Redesigning a minibinder against a pyridoxamine 5'-phosphate oxidase family protein

The surface covered by the binder took in an N-terminal helix, a short hairpin, a stretch of β-strand and the edge of a second helix. It belonged to a pyridoxamine 5'-phosphate oxidase family protein from Microbacteriaceae, and the binder was an 89-residue, strand-rich miniprotein. All structures and outcomes below were computed, and none was checked by experiment.

Target sequence: MTDAEERPPMREMRSAECWERVEAAPYGRLGTYAGGEMDLFPVNHGVDRFSIVFRTAPGTKLLALTVDQDVLFQVDGIDGDEVFSIVIKGRANRVERDREIEAAERLDLVTWAPGRKDRWVRITPRDVQGRAFTLPAGLARPGG

Starting binder: RKLKVELEVKIENAEVLILEEEEDGDEWVTILVEVKGHVLHIIHVVEIDGKIYVPVEIIRPVKVKVEIKKDEDGEEYVRITVEEPEEDQ

Modelled complex:
């Protein structure tokens, strides 16, 4: 009996593929670094014109950390025979203009922490990097 | 009627993503220009009440030239040229 081990190929994802999978992902994670403290928050995000948008409640640490701040946004998942991870590094700011707020609300995002008078935050991307690994034969996962 | 954009990117190995959409009766074209995942620009072209606006999000320093021209049918289109900056750094 011979176990031939082949390393799953890792590939760098094309930018268009990254955006498609980010938009399809059910939620993402926001990483922040401010005042010497790193934080990680789950966010129910959407994609709007090559930017990440999400809602957060007033008075939260998350909202405070998204005033003109460098952030990291990440999604991962399993799609067919691939496991992927996408990291977007960008700049987070509150959405103030009425037209941008209306556009974000049309995304109809699911809110995990429902609250009245939520504020929208937009992450303008600076770097988009994605990696995907092909699952070994015989280890199938449901996918789109 | 339909907003037309002609794009020339004079940056080696650049990738360009284009999104066309209509919002509240206004036509939008959004263009993302990047190199190996490093986003250089996001360019928006929108026509509102017959006027063309080109808001540009400058993420990294590049040179962007915007011209409004007419095609053979007399319809306006926007020509955008993106190239590396001429100055140091």
């Amino acid at each position: 009996m011979t176990d031939a081990e082949e390393r799953p190929p890792m590939r760098e994802m094309r930018s268009a593929e990254c955006w498609e999978r980010v938009e399809a992902a059910p939620y993402g994670r926001l990483g922040t670094y401010a005042g010497g403290e790193m934080d990680l928050f789950p966010v129910n995000h959407g994609v709007d014109r090559f930017s990440i948008v999400f809602r957060t409640a007033p008075g939260t640490k998350l909202l405070a950390l998204t005033v003109d701040q460098d952030v990291l946004f990440q999604v991962d998942g399993i799609d067919g025979d691939e496991v992927f991870s996408i990291v977007i590094k960008g700049r987070a700011n509150r959405v103030e203009r009425d037209r941008e707020i209306e556009a974000a609300e049309r995304l109809d995002l699911v809110t995990w922490a429902p609250g009245r008078k939520d504020r929208w935050v937009r992450i303008t991307p600076r770097d988009v990097q994605g990696r995907a690994f092909t699952l070994p034969a015989g280890l199938a996962r449901p996918g789109g | 009627r339909k907003l037309k954009v002609e794009l020339e990117v004079k940056i080696e190995n650049a990738e360009v993503l284009i999104l066309e959409e209509e919002e509240d009766g206004d036509e939008w074209v959004t263009i993302l220009v990047e190199v190996k995942g490093h986003v250089l620009h996001i360019i928006h072209v929108v026509e509102i009440d017959g006027k063309i606006y080109v808001p540009v999000e400058i993420i990294r320093p590049v040179k962007v030239k915007v011209e409004i021209k007419k095609d053979e049918d007399g319809e306006e289109y926007v020509r955008i040229t993106v190239e590396e900056p001429e100055e140091d750094q």

Every change was made in the binder, on the best design so far, here called the template.

1. L17I with R60H ranked worse than the start. Binder L17 had rested on target S15, A16 and F50, while binder R60 had bonded to the target's R126 backbone and paired with its D127. The variant could not be placed reliably. Altered packing or the loss of arginine's reach and charge could have been responsible.

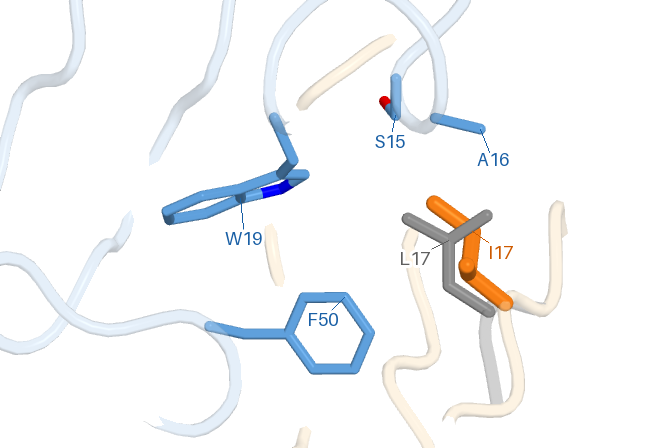
L17I beside target S15, A16, W19 and F50, with the old side chain gray, the new one orange and target residues blue, as in all close-ups. Only one of the repeated predictions is pictured each time, with dashes for its possible hydrogen bonds; a bond that most other predictions lack is treated as absent in the text.

2. V39H was predicted to bind worse. The valine had lain against target P125 and R126, hydrogen-bonding to the latter backbone to backbone. No dependable pose emerged; a larger, polar ring probably fitted poorly where the two main chains met.

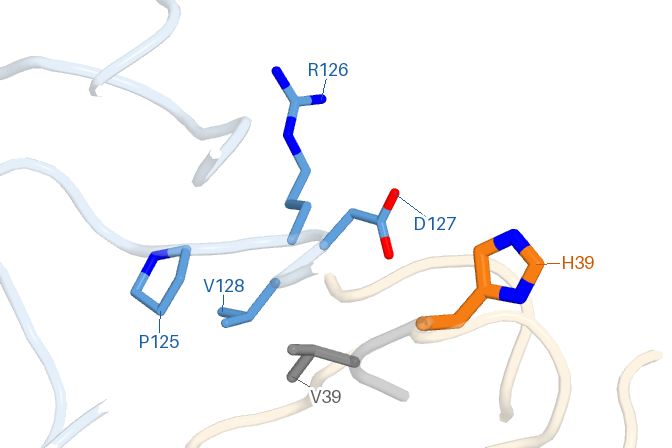
V39H with target P125, R126, D127 and V128.

3. D24N with L32E gave a large predicted loss. Binder D24 had formed a salt bridge with target R106, and L32 had covered target W19 and F50. The complex became uncertain. Putting a carboxylate against aromatic rings was a plausible cost, but so was neutralizing the aspartate.

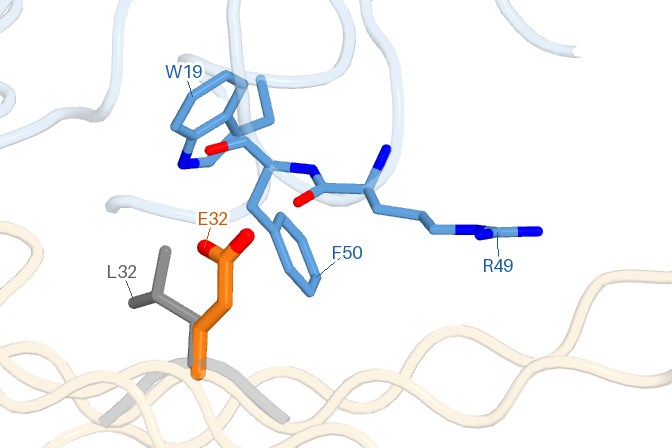
L32E, overlaid on the template's pose, with target W19, R49 and F50.

4. L19R ranked better and became the template. The leucine had packed against target R49 and F50. Arginine kept the F50 contact and added a salt bridge to target E23, although binder E21 lost its own to target R49. A long side chain with a charged tip seemed suited to an aromatic patch bordered by an acid.

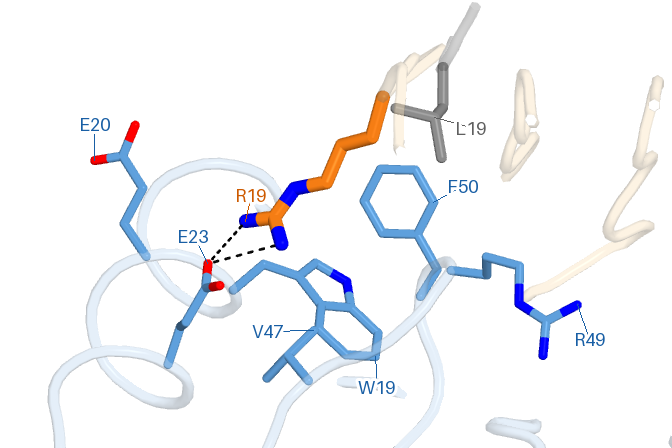
L19R with target W19, E20, E23, V47, R49 and F50.

5. I18D made binding far less likely, by the model. The isoleucine had only grazed target F50, so lost contact hardly explained why no reliable pose was found. Aspartate is a poor strand former and may have unsettled the binder's second strand.

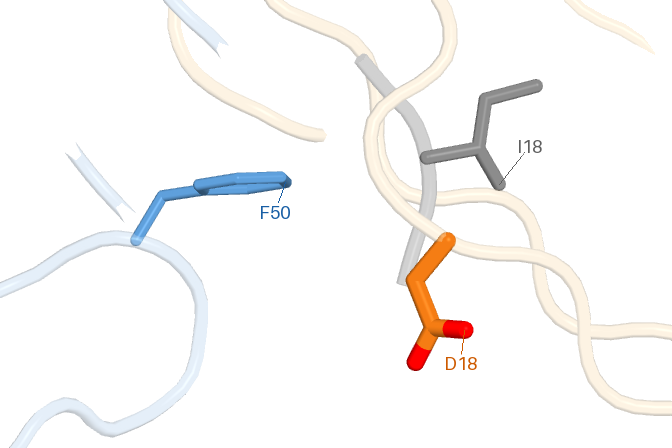
I18D, overlaid on the template's pose, with target F50.

6. E23I left the ranking about level and was not kept. In this template the binder's glutamate had merely brushed target R99. Isoleucine leaned on target R49, and binder K36 gained a hydrogen bond involving the backbone with target Q129, without evident benefit.

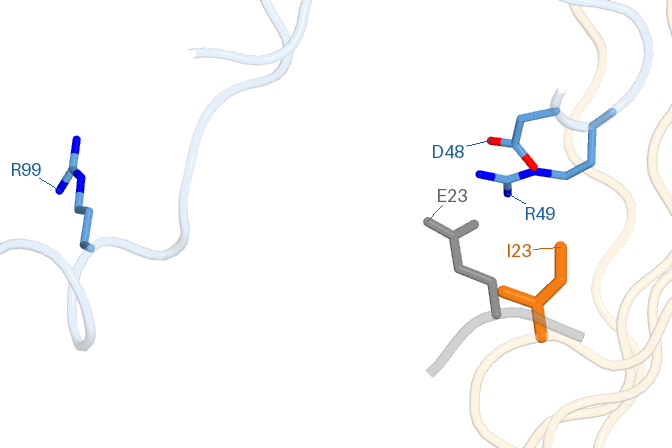
E23I with target D48, R49 and R99.

7. With T30L and E34L, predicted affinity was lower. Binder T30 had sat against target R49 and F50, and E34 had hydrogen-bonded to target S15. The new pose was unreliable. Leucine could not supply that side-chain bond, though crowding at position 30 may also have mattered.

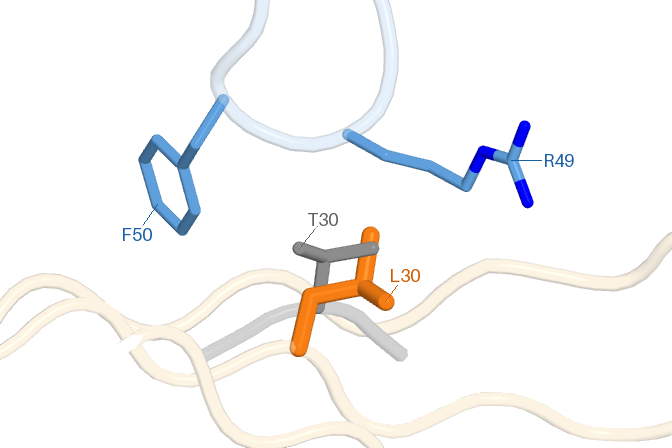
T30L with target R49 and F50.

8. E34K with E57K ranked far worse. Binder E34 had been a partner for target S15, whereas E57 had scarcely reached target T124. The model found no convincing complex, perhaps because two charge reversals were unwelcome near a surface rich in arginines.

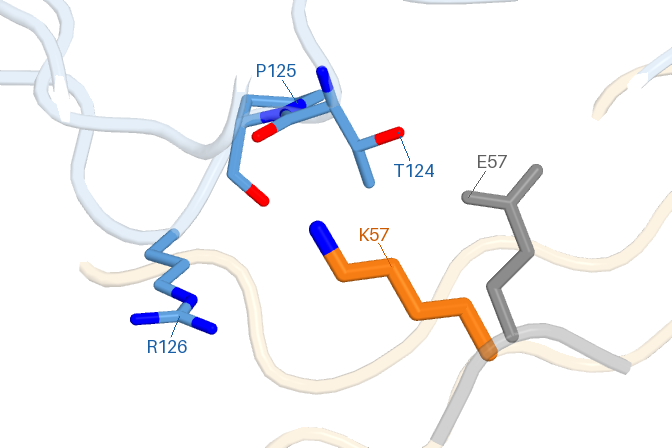
E57K, overlaid on the template's pose, with target T124, P125 and R126.

9. E21W with I42W was predicted to bind much worse. Binder E21, though close to the like charge of target D48, had packed on target R49 and bonded to its backbone. Binder I42 had lain on target P125. No trustworthy pose remained, suggesting that at least one indole was too bulky.

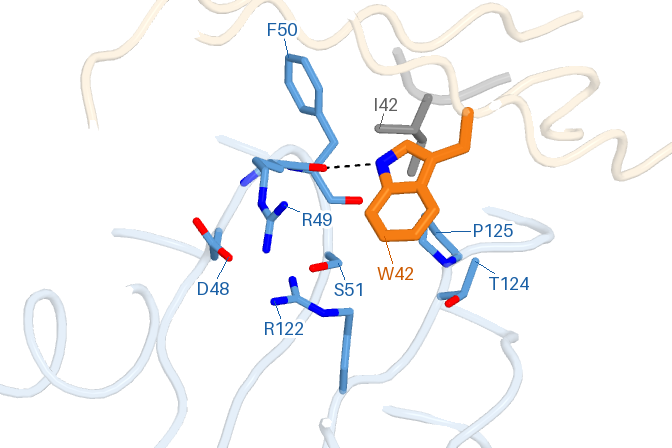
I42W with target D48, R49, F50, S51, R122, T124 and P125.

10. E15H made no appreciable difference to the ranking and was set aside. The glutamate had touched target S15 and bonded to its backbone; histidine held no lasting contact. Binder K36 and I59 picked up contacts with target Q129 and T124, respectively, which may have compensated.

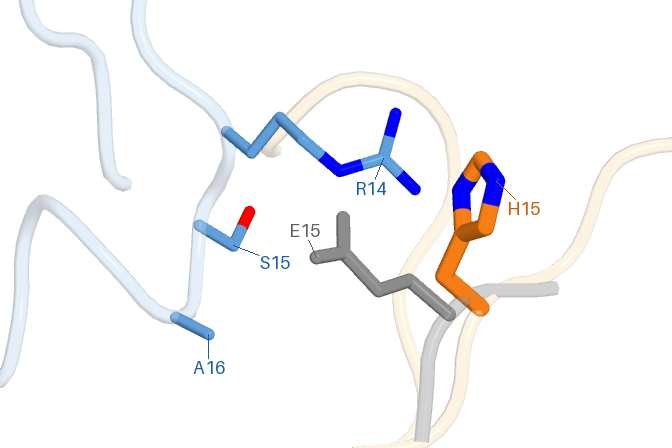
E15H with target R14, S15 and A16.

11. E15M with L32A produced a predicted loss and no secure pose. Methionine could not replace the glutamate's hydrogen bond to target S15, and alanine was too short to cover target W19 and F50 as leucine had. Since position 15 had tolerated histidine, L32A was the likelier cause, though it was not tested alone.

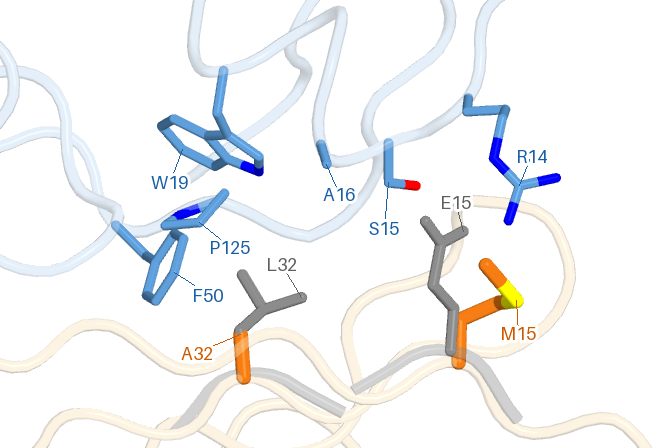
L32A and E15M with target R14, S15, A16, W19, F50 and P125.

12. P55I with V78A was more likely to bind, by the model, and both changes were carried forward. Neither position held a steady target contact before or after, although binder E15 gained a salt bridge to target R14. Replacing a proline may have regularized the binder's fifth strand, but the contacts did not establish a cause.

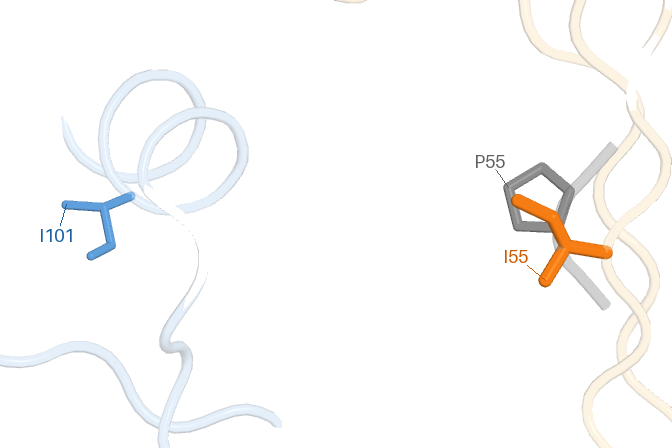
P55I with target I101.

13. R19L, restoring the original leucine, ranked far worse. It removed the arginine that had bridged to target E23 while packing on F50, and the binder no longer found a reliable position. With trial 4, this isolated the preference for arginine in two backgrounds.

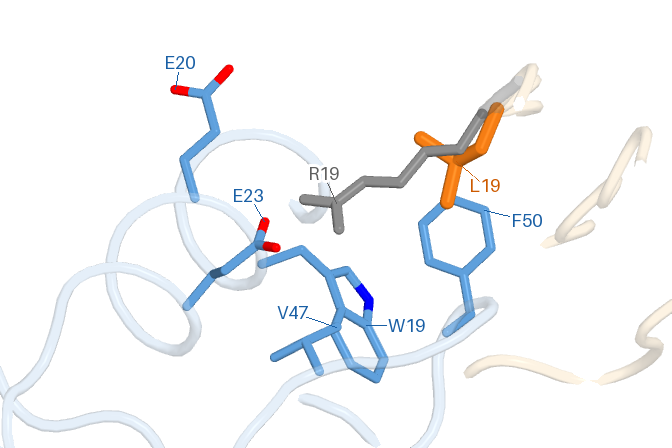
R19L, overlaid on the template's pose, with target W19, E20, E23, V47 and F50.

14. T30N with E34D brought a predicted gain and gave the next template. Asparagine still lay against target R49 and F50, and aspartate still bonded to target S15. Binder E15 now also packed on S15 and bonded to the target backbone at S15 and A16. The pair may have let this edge settle closer, but neither change could be credited separately.

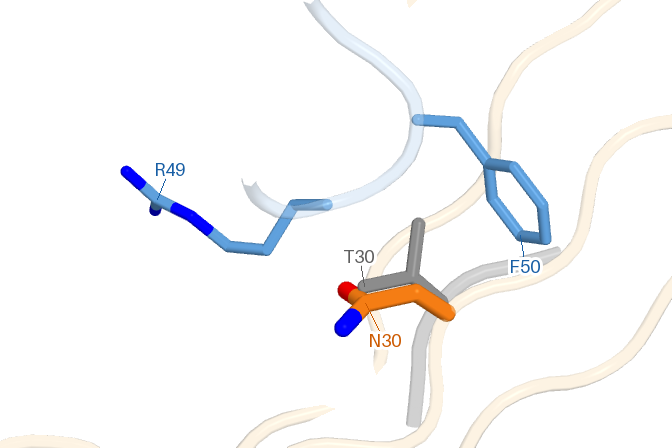
T30N with target R49 and F50.

15. For E21Y with L32K, predicted affinity was much lower. Tyrosine kept the packing on target R49 but lost the glutamate's bond to its backbone. Lysine still touched target W19 and F50 and added a hydrogen bond to S15. Elsewhere, binder W28 left target R49, and I59 lost a hydrogen bond to target R126. A charge beside the aromatic patch may have cost more than the new bond repaid.

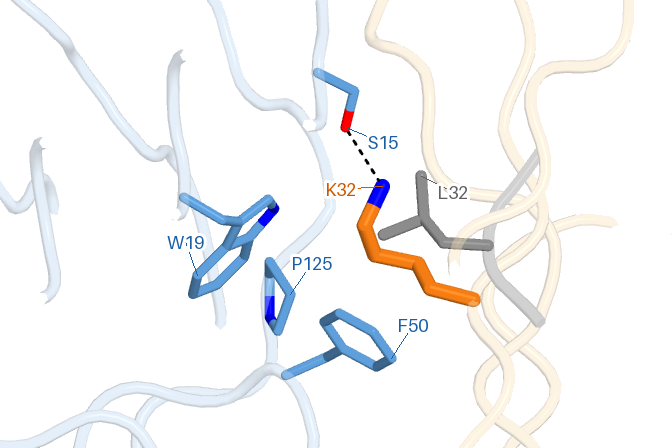
L32K with target S15, W19, F50 and P125.

16. K4R, E23I, H41V and E76P together ranked better, and all were kept. Only binder position 23 touched the target: isoleucine packed on target R49, giving up a salt bridge to it but also relieving a like-charge approach to target D48. E23I alone had been neutral on an earlier template, so the gain may have depended on context or on the other changes acting through the fold.

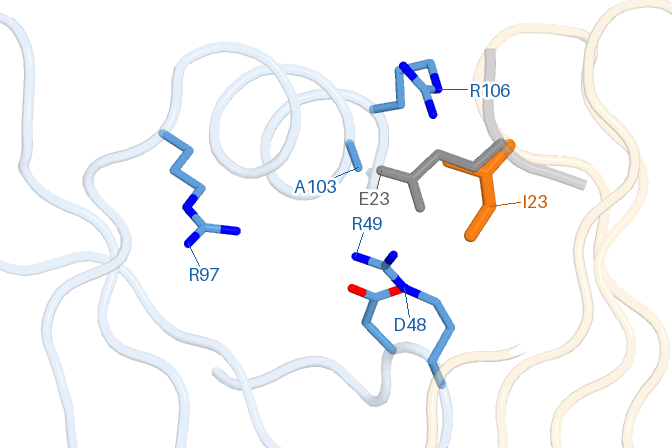
E23I with target D48, R49, R97, A103 and R106.

17. E21T with N30Y was less likely to bind, by the model. Threonine escaped the repulsion from target D48 but lost the glutamate's hold on R49, while tyrosine kept the contacts with target R49 and F50. Binder E57 gained a salt bridge to target R122, yet I23 and W28 both came away from R49. Reduced packing around that arginine probably outweighed the new pair.

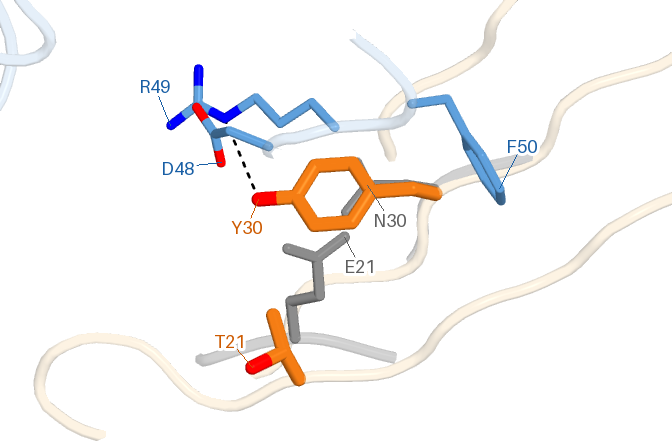
N30Y and E21T with target D48, R49 and F50.

The best design was that of trial 16, combining K4R, L19R, E23I, T30N, E34D, H41V, P55I, E76P and V78A. It ranked far better than the start, and its interface was predicted with confidence.

Final binder: RKLRVELEVKIENAEVLIREEEIDGDEWVNILVDVKGHVLVIIHVVEIDGKIYVIVEIIRPVKVKVEIKKDEDGEPYARITVEEPEEDQ

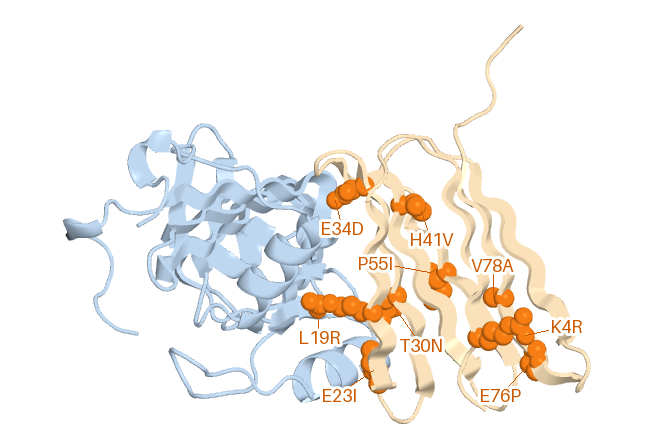
The final complex, with the target pale blue, the binder pale orange and side chains that differ from the start as orange spheres.

Against this target, the predictions favored leucines at binder positions 17 and 32 over target W19 and F50 and, most clearly, arginine at 19, spanning target F50 and E23. Target R49 was surrounded by binder E21, I23, W28, N30 and H44. Along the target strand from P125 to Q129, the favored design used backbone hydrogen bonds, compact hydrophobic side chains at 39 and 42, and arginine at 60 for target D127. Its acids at 24 and 26 met target R106 and R99, and those at 15 and 34 engaged the R14 to A16 edge, though 15 was replaceable.

The predictions argued against histidine at binder position 39, aspartate at 18 and a return to leucine at 19. Less certainly, because these changes came in pairs, they disfavored charging or shrinking position 32, adding bulk at 21, 30 or 42, and turning the acids at 34 and 57 into lysines.